# Substitutions in an antibody Fv against a Rhodobacterales Hpt domain

A lone tryptophan marked the binding site on the Hpt domain-containing protein from Rhodobacterales, a helical surface that mixed nonpolar side chains with glutamates and arginines. All structures and outcomes described here were computed, and none was measured.

Target sequence: MDEVVEQVAILSPSETPGLDPERLAELYARLGARDGENMVCRAMEELACRLGQADRFYEEGDLAQMRKCTRALGAIAGEIGMTGLSRIAIDVVQCIDDGDAVALAATLARLARIGEGSLYAVWDLQDLSV

Starting Fv: VH: QVQLQESGPGLVKPSETLSLTCTVSGFSLRFSFLHWVRQAPGKGLEWLGVIHSGGPTKYNTPFTSRLTISVDTSKNQFSLKLSSVTAADTAVYYCARSEDDYLAHWGQGTLVTVSS VL: EIVLTQSPDFQSVTPKEKVTITCRASQSVSSNLHWYQQKPDQSPKLLIKHANQLQSGIPSRFSGSGSGTDFTLTINSLEAEDAATYYCQQSDIGILTFGQGTKLEIK

A model of the two together, with the target as the first chain:
């Protein structure tokens, strides 16, 4: 059985935006399974912290800290294959830079929703019930 | 100001279920990794388990058959249930929130005594 | 499963002295080793994260070092308020373990 054929047989368009299985596979190939899983676990906890901080800075009106936090979130998300989340983080930063309060509120809500979904999806892939 | 506060009965009878609640404020429960840790009197810290607010859990191996951790984001609470308790489960129980892979914020702890 | 072993279990110490506590991991944990202080009747408090990063608000007399399997917590000039139990902690794929603790008493 060809590995490529088996992977294609289970491939479907991802219903969960923001995960790149090829990026995750490359990460695990580079680091090994244990080190890759630990990097992903630590990154997930850092992402969760920064998602909460971005909400908090927004509520406080601290757009400068929100901008820094969201850029860092986007970089970490990209490293672990959360490419959809990373892209939305870029959009939030752009909304801050444009001074568009309405777009910022809407895009932040999207960041939070996709962020939550992405964290759940990665937890599920790691088989955390073992 | 990040705060966590444990609550629940201080006395539980053997063979019953120990049930605790941690009420949180100053951070979004929606994006949190939340832990229970206990400490028997005069003993060290024992990690019990973690929950992500979306529901997935991991439990310390000795507790996998008895322990349930759950979260209610609408109430800013997460909970611990430990079934079939014995005197060995007498401890101070802490709730905590991790950042990265360390426990940055702790509740003040609540003593639970298992006794007839 | 990763086991953390601290040394010593107990130490009686003199104020102003340098104190060293060690933590040895059964497998490499890279730099993902953290230190906590617990004073009597209090919850634990984070001191050092990622082997050597001092937590905000912690006095600079505390420092950490090490990587892999061997880690050290140092108190460079002990103060009376540092009488406490100290724990190391690691995380492996979301599973946390603590060392057994090191109790410091003031002589």
């Amino acid at each position: 059985m060809d590995e490529v054929v088996e992977q294609v047989a289970i491939l479907s368009p991802s219903e969960t935006p923001g995960l790149d299985p090829e990026r995750l596979a490359e990460l695990y190939a580079r680091l090994g399974a244990r080190d890759g899983e630990n990097m992903v676990c630590r990154a997930m906890e850092e992402l969760a912290c920064r998602l909460g901080q971005a909400d908090r800075f927004y509520e406080e009106g601290d757009l400068a800290q929100m901008r820094k936090c969201t850029r860092a979130l986007g970089a970490i998300a990209g490293e672990i294959g959360m490419t959809g989340l990373s892209r939305i983080a870029i959009d939030v930063v752009q909304c801050i830079d444009d001074g568009d309060a309405v777009a910022l509120a809407a895009t932040l809500a999207r960041l939070a929703r996709i962020g939550e979904g992405s964290l759940y999806a990665v937890w599920d892939l790691q088989d955390l019930s073992v | 100001q990040v705060q966590l506060q444990e609550s629940g009965p201080g006395l539980v009878k053997p063979s019953e279920t120990l049930s605790l609640t941690c009420t949180v404020s100053g951070f979004s429960l929606r994006f949190s990794f939340l832990h229970w840790v206990r400490q028997a009197p005069g003993k060290g810290l024992e990690w019990l388990g973690v929950i992500h607010s979306g529901g997935p859990t991991k439990y310390n191996t000795p507790f996998t058959s008895r322990l349930t951790i759950s979260v209610d984001t609408s109430k800013n609470q997460f909970s611990l249930k430990l079934s079939s308790v014995t005197a060995a489960d007498t401890a101070v129980y802490y709730c905590a929130r991790s950042e990265d892979d360390y426990l940055a914020h702790w509740g003040q702890g609540t003593l639970v005594t298992v006794s007839s | 499963e990763i086991v953390l072993t601290q040394s010593p279990d107990f130490q009686s110490v003199t104020p102003k002295e340098k104190v060293t506590i060690t933590c040895r991991a059964s497998q490499s944990v890279s730099s993902n080793l953290h230190w906590y202080q617990q004073k009597p009747d209090q919850s634990p408090k984070l001191l050092i994260k990622h082997a050597n990063q001092l937590q905000s608000g912690i006095p600079s007399r505390f420092s950490g070092s090490g990587s892999g399997t061997d880690f050290t917590l140092t108190i460079n000039s002990l103060e009376a308020e540092d009488a406490a139990t100290y724990y190391c902690q690691q995380s492996d794929i979301g599973i946390l373990t603590f060392g057994q603790g090191t109790k410091l008493e003031i002589k």

Numbering ran sequentially along each chain. Each round modified the current lead, initially the starting Fv.

## Round 1: heavy-chain K58F and light-chain I93F

Heavy-chain K58F with light-chain I93F gave far lower predicted affinity. The lysine had made no stable contact, while the isoleucine had rested against target E37 and formed a backbone hydrogen bond with N38. The variant could not be placed reliably, leaving the cause unresolved.

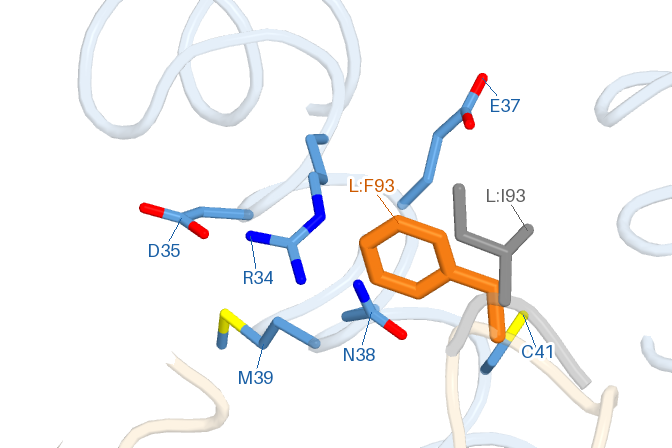
Light-chain I93F overlaid on the earlier pose, with the old side chain gray, the new one orange and target residues, including E37 and N38, blue. The close-ups each come from a single predicted structure, whose polar contacts are dashed; the description keeps to bonds found in a majority of the models.

## Round 2: light-chain N32A

The light-chain N32A variant was predicted to bind far worse. This CDR-L1 asparagine had lain against target R42, and no dependable pose emerged without it. Alanine may have been too short or too nonpolar to engage the arginine.

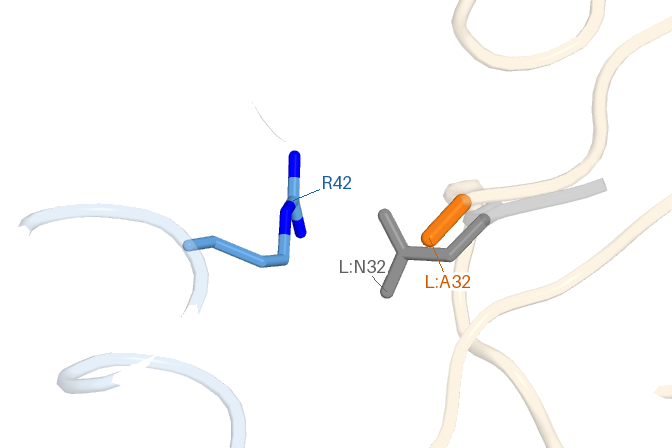
Light-chain N32A beside target R42.

## Round 3: light-chain S91K and D92E

Light-chain S91K and D92E lowered predicted affinity sharply. In CDR-L3, the serine had grazed target N38, while the aspartate had hydrogen-bonded to it and formed a salt bridge with R34. The new binding geometry was uncertain, although either longer side chain could have disturbed this arrangement.

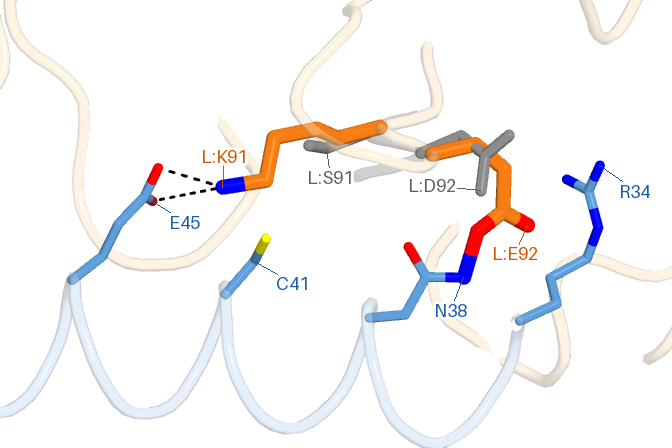
Light-chain S91K and D92E near target R34, N38, C41 and E45.

## Round 4: heavy-chain D100S and light-chain I93R

Heavy-chain D100S with light-chain I93R gave far higher predicted affinity, and the variant became the current lead. The CDR-H3 aspartate had sat near the equally negative target E46, whereas serine hydrogen-bonded to it. Arginine kept the isoleucine's contacts and added a salt bridge to target E37. Both substitutions plausibly suited these acidic patches, but their contributions were not separated.

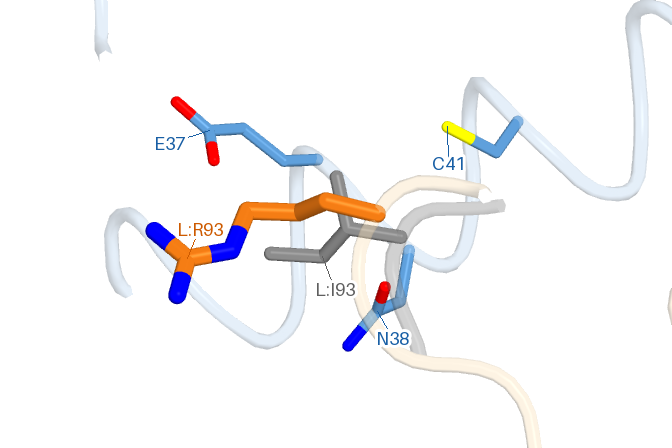
Light-chain I93R with target E37, N38 and C41.

## Round 5: heavy-chain G26W

Heavy-chain G26W left predicted affinity essentially unchanged and was not kept. Glycine and tryptophan alike only brushed target R56, suggesting that this CDR-H1 position was peripheral.

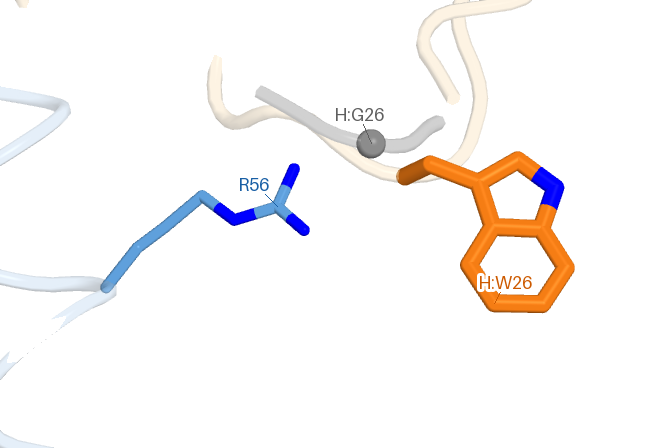
Heavy-chain G26W near target R56.

## Round 6: heavy-chain F33K

With heavy-chain F33K, the Fv was predicted to bind far worse. The CDR-H1 phenylalanine had nestled among target M44, E45, A48 and W123. Lysine still reached W123 and formed a salt bridge with E45, but lost M44 and A48, and heavy-chain S98 lost its hydrogen bond to E45. An ion pair apparently could not replace the ring's nonpolar packing.

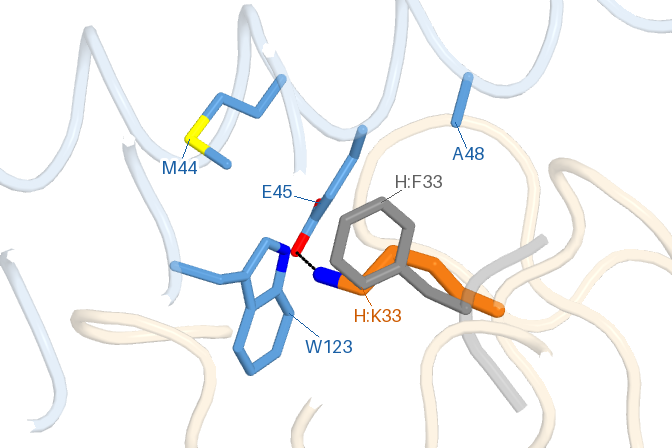
Heavy-chain F33K among target M44, E45, A48 and W123.

## Round 7: heavy-chain R30N and light-chain S28I

Heavy-chain R30N and light-chain S28I produced much lower predicted affinity. The arginine's salt bridge to target E116 gave way to marginal contact from the shorter, neutral asparagine. Isoleucine preserved the serine's backbone hydrogen bond to target R34, making the lost charge pair the likelier, though unisolated, cause.

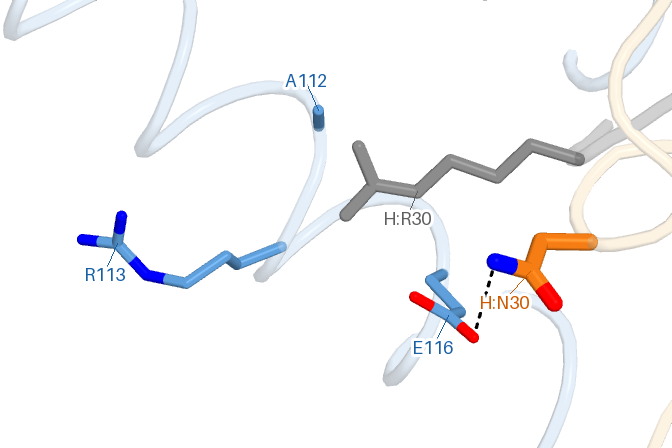
Heavy-chain R30N with target A112, R113 and E116.

## Round 8: heavy-chain E99L and S100R

The variant carrying heavy-chain E99L and S100R was predicted to bind much worse. The glutamate had leaned on target C49 and shared a backbone hydrogen bond with E46, which the serine also bonded. No trustworthy pose was obtained to explain the decline.

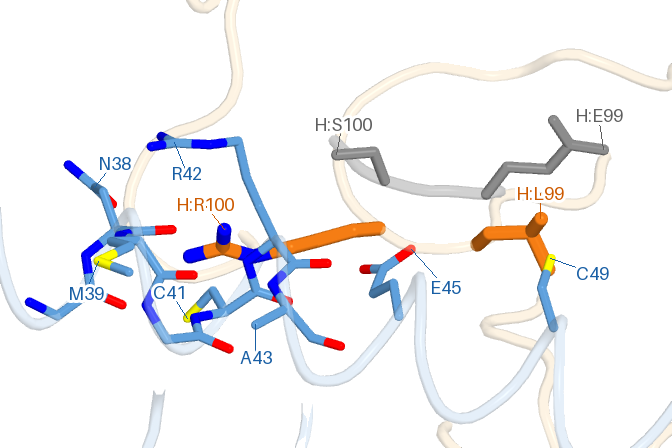
Heavy-chain E99L and S100R overlaid on the earlier pose near target R42, E45 and C49.

## Round 9: heavy-chain G26Y and F27I

Heavy-chain G26Y and F27I made little difference to predicted affinity, so the current lead stood. Both original residues had skimmed target R56. Tyrosine made a backbone hydrogen bond to it, while isoleucine held no persistent contact, again consistent with a peripheral location.

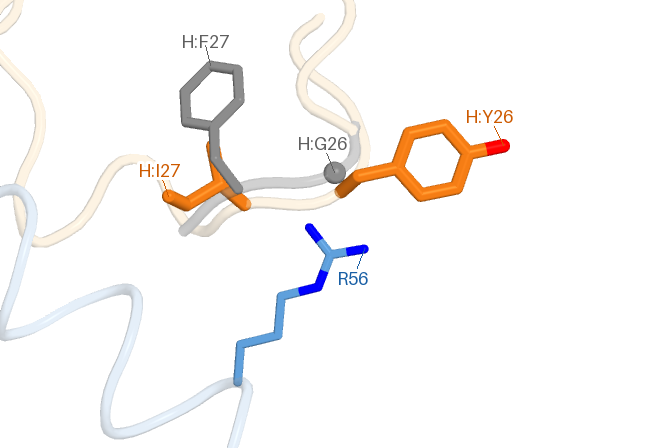
Heavy-chain G26Y and F27I beside target R56.

## Round 10: heavy-chain F33H and S100R

Combining heavy-chain F33H and S100R lowered predicted affinity. The smaller, more polar histidine retained target E45 but lost M44, A48 and W123. Arginine replaced the serine's hydrogen bond to target E46 with a salt bridge, yet approached the positive R50. Heavy-chain K58, S98 and D101 also lost contacts, so poorer packing and repulsion may both have contributed.

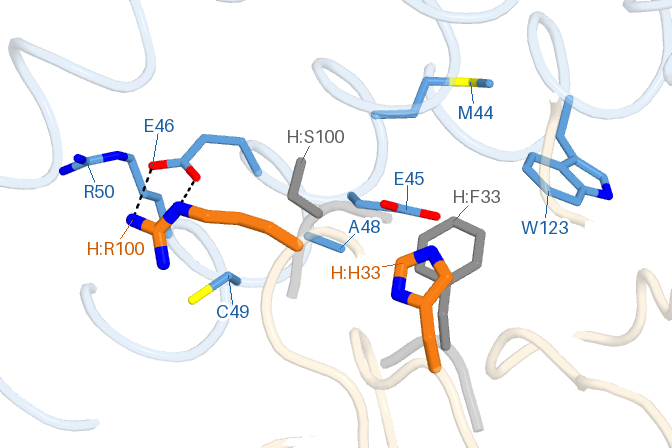
Heavy-chain F33H and S100R with target M44, E45, E46, R50 and W123.

## Round 11: light-chain S28Q

The light-chain S28Q variant was predicted to bind about as well as the current lead and was set aside. The hydrogen bond to target R34 persisted, presumably because a backbone contact depended little on the side chain.

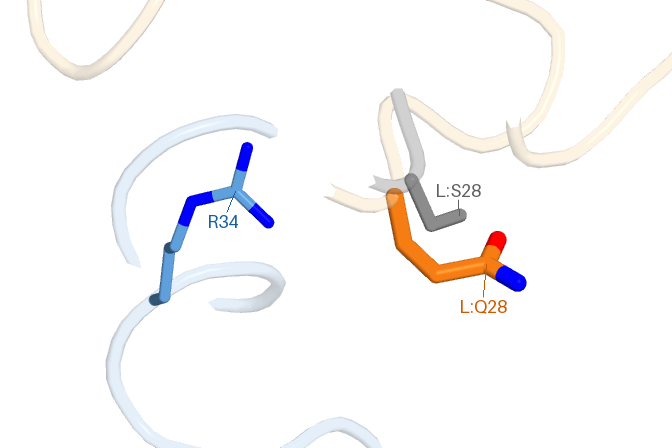
Light-chain S28Q next to target R34.

## Round 12: heavy-chain H52F

Heavy-chain H52F gave higher predicted affinity and was carried forward. In the preceding lead, this CDR-H2 histidine had only just reached target L119, whereas phenylalanine packed against L119, Y120 and W123. The larger, nonpolar ring probably matched that hydrophobic patch more closely.

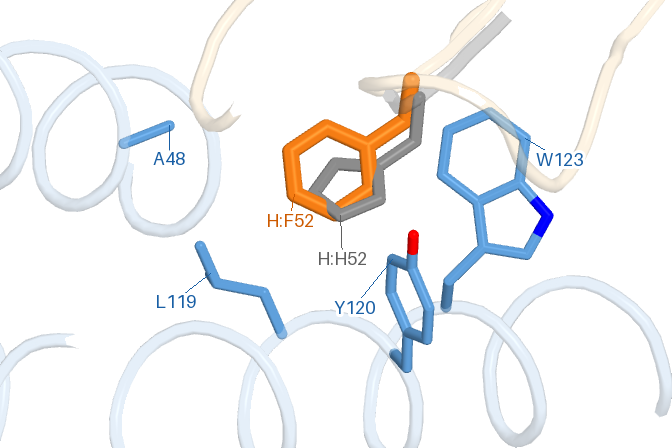
Heavy-chain H52F with target L119, Y120 and W123.

## Round 13: heavy-chain S100T and D101P

After heavy-chain S100T and D101P, predicted affinity was far lower. Threonine exchanged the serine's contacts with target E46 for a backbone hydrogen bond to E45. Proline scarcely met target R42, where the aspartate had packed. Its constrained backbone may have reshaped CDR-H3, though neither substitution was tested alone.

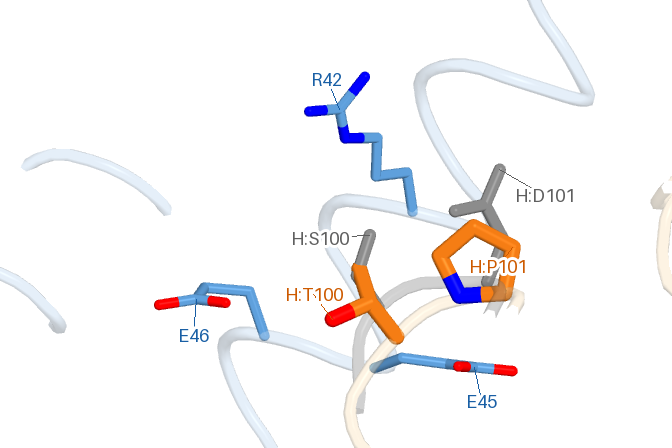
Heavy-chain S100T and D101P near target R42, E45 and E46.

## Round 14: heavy-chain F31I

Heavy-chain F31I yielded an Fv predicted to bind worse. Phenylalanine had spanned target A48, L51, A112 and E116, but isoleucine kept only L51 and E116, and heavy-chain S100 lost its hold on target E46. Hydrophobicity without the ring's reach seemed insufficient.

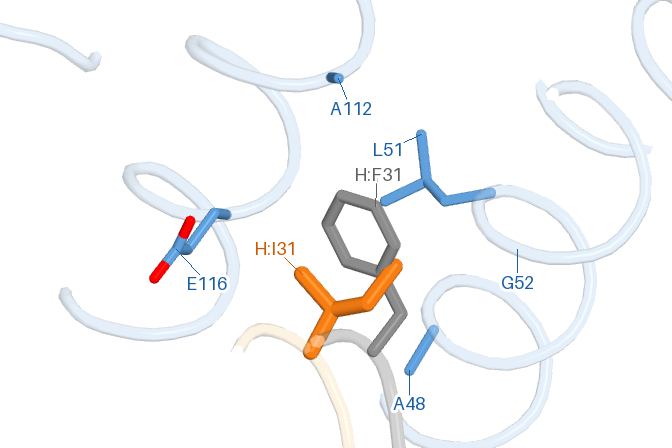
Heavy-chain F31I among target A48, L51, A112 and E116.

## Round 15: light-chain N32Q

With light-chain N32Q, predicted affinity was about level, and asparagine was retained. Its hydrogen bond to target R42 became a packing contact with glutamine. Unlike alanine, either amide was apparently long enough to engage the arginine.

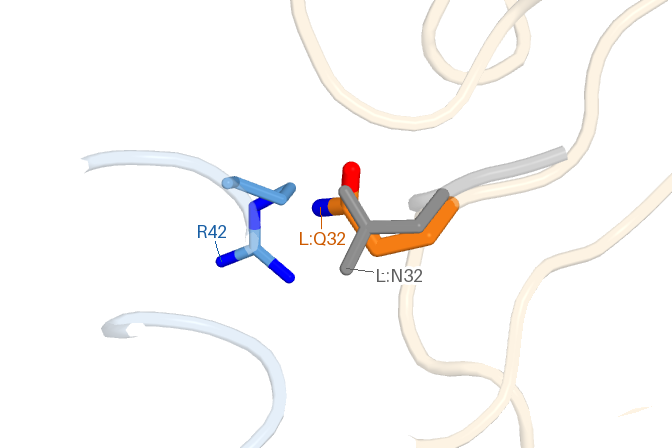
Light-chain N32Q beside target R42.

## Round 16: heavy-chain G54R and light-chain S91A

The variant with heavy-chain G54R and light-chain S91A was predicted to bind better and became the current lead. Where glycine had made no lasting contact, arginine formed a salt bridge with target E116. Alanine, like serine, merely grazed target N38. Heavy-chain S53 gained a hydrogen bond to target Y120, while light-chain N32 lost its own to target R42. The new charge pair was a plausible explanation, but was not isolated.

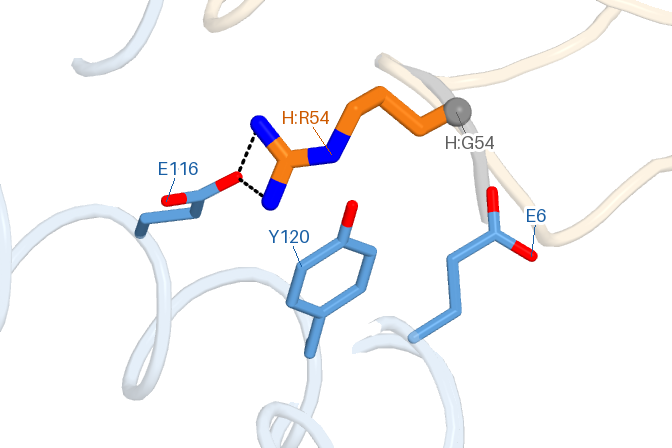
Heavy-chain G54R with target E6, E116 and Y120.

## Round 17: heavy-chain R30L and F31N

Heavy-chain R30L and F31N resulted in far lower predicted affinity. Leucine still touched target E116 but lost the salt bridge and the contact with A112. Asparagine only skirted the surface around target A48 and L51 that phenylalanine had covered, and the heavy-chain S53 bond to target Y120 disappeared. Lost charge pairing and lost packing probably both mattered.

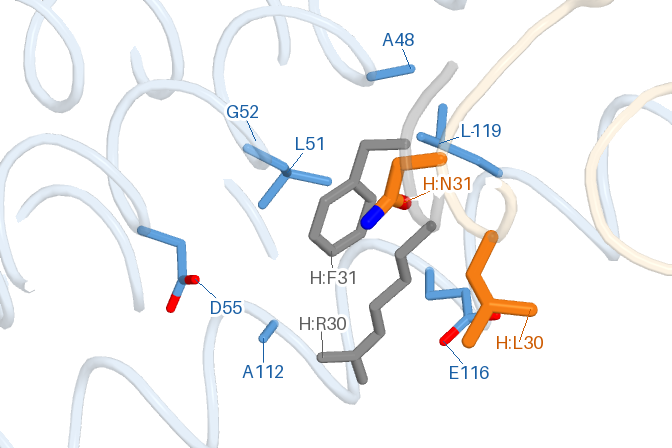
Heavy-chain R30L and F31N near target A48, L51, A112 and E116.

## The final design

The best design came from round 16 and was predicted to bind far better than the starting Fv. It carried heavy-chain H52F, G54R and D100S, with light-chain S91A and I93R.

Final Fv: VH: QVQLQESGPGLVKPSETLSLTCTVSGFSLRFSFLHWVRQAPGKGLEWLGVIFSRGPTKYNTPFTSRLTISVDTSKNQFSLKLSSVTAADTAVYYCARSESDYLAHWGQGTLVTVSS VL: EIVLTQSPDFQSVTPKEKVTITCRASQSVSSNLHWYQQKPDQSPKLLIKHANQLQSGIPSRFSGSGSGTDFTLTINSLEAEDAATYYCQQADRGILTFGQGTKLEIK

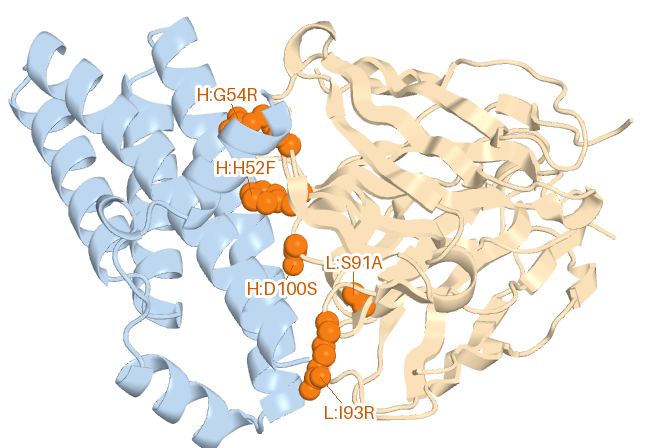
The final complex, with the target pale blue, the Fv pale orange and side chains differing from the start as orange spheres.

## What the predictions favored

The predictions favored phenylalanines at heavy-chain 31, 33 and 52, covering the nonpolar surface around target M44, A48, L51, L119 and W123. Around this core, the preferred designs placed arginines at heavy-chain 30 and 54 against target E116, and a small, neutral serine at heavy-chain 100 against target E46.

Light-chain D92 paired with target R34, and either amide at light-chain 32 served beside target R42. Light-chain R93 packed against target E37, although their salt bridge was absent from the final model. Heavy-chain 26 and light-chain 28 tolerated change without benefit.

The predictions disfavored smaller or more polar replacements for heavy-chain F31 and F33, even when a salt bridge resulted, as well as alanine at light-chain 32. On the less direct evidence of paired substitutions, they also argued against neutralizing heavy-chain R30, lengthening light-chain 91 and 92, and placing arginine at heavy-chain 100 or proline at 101.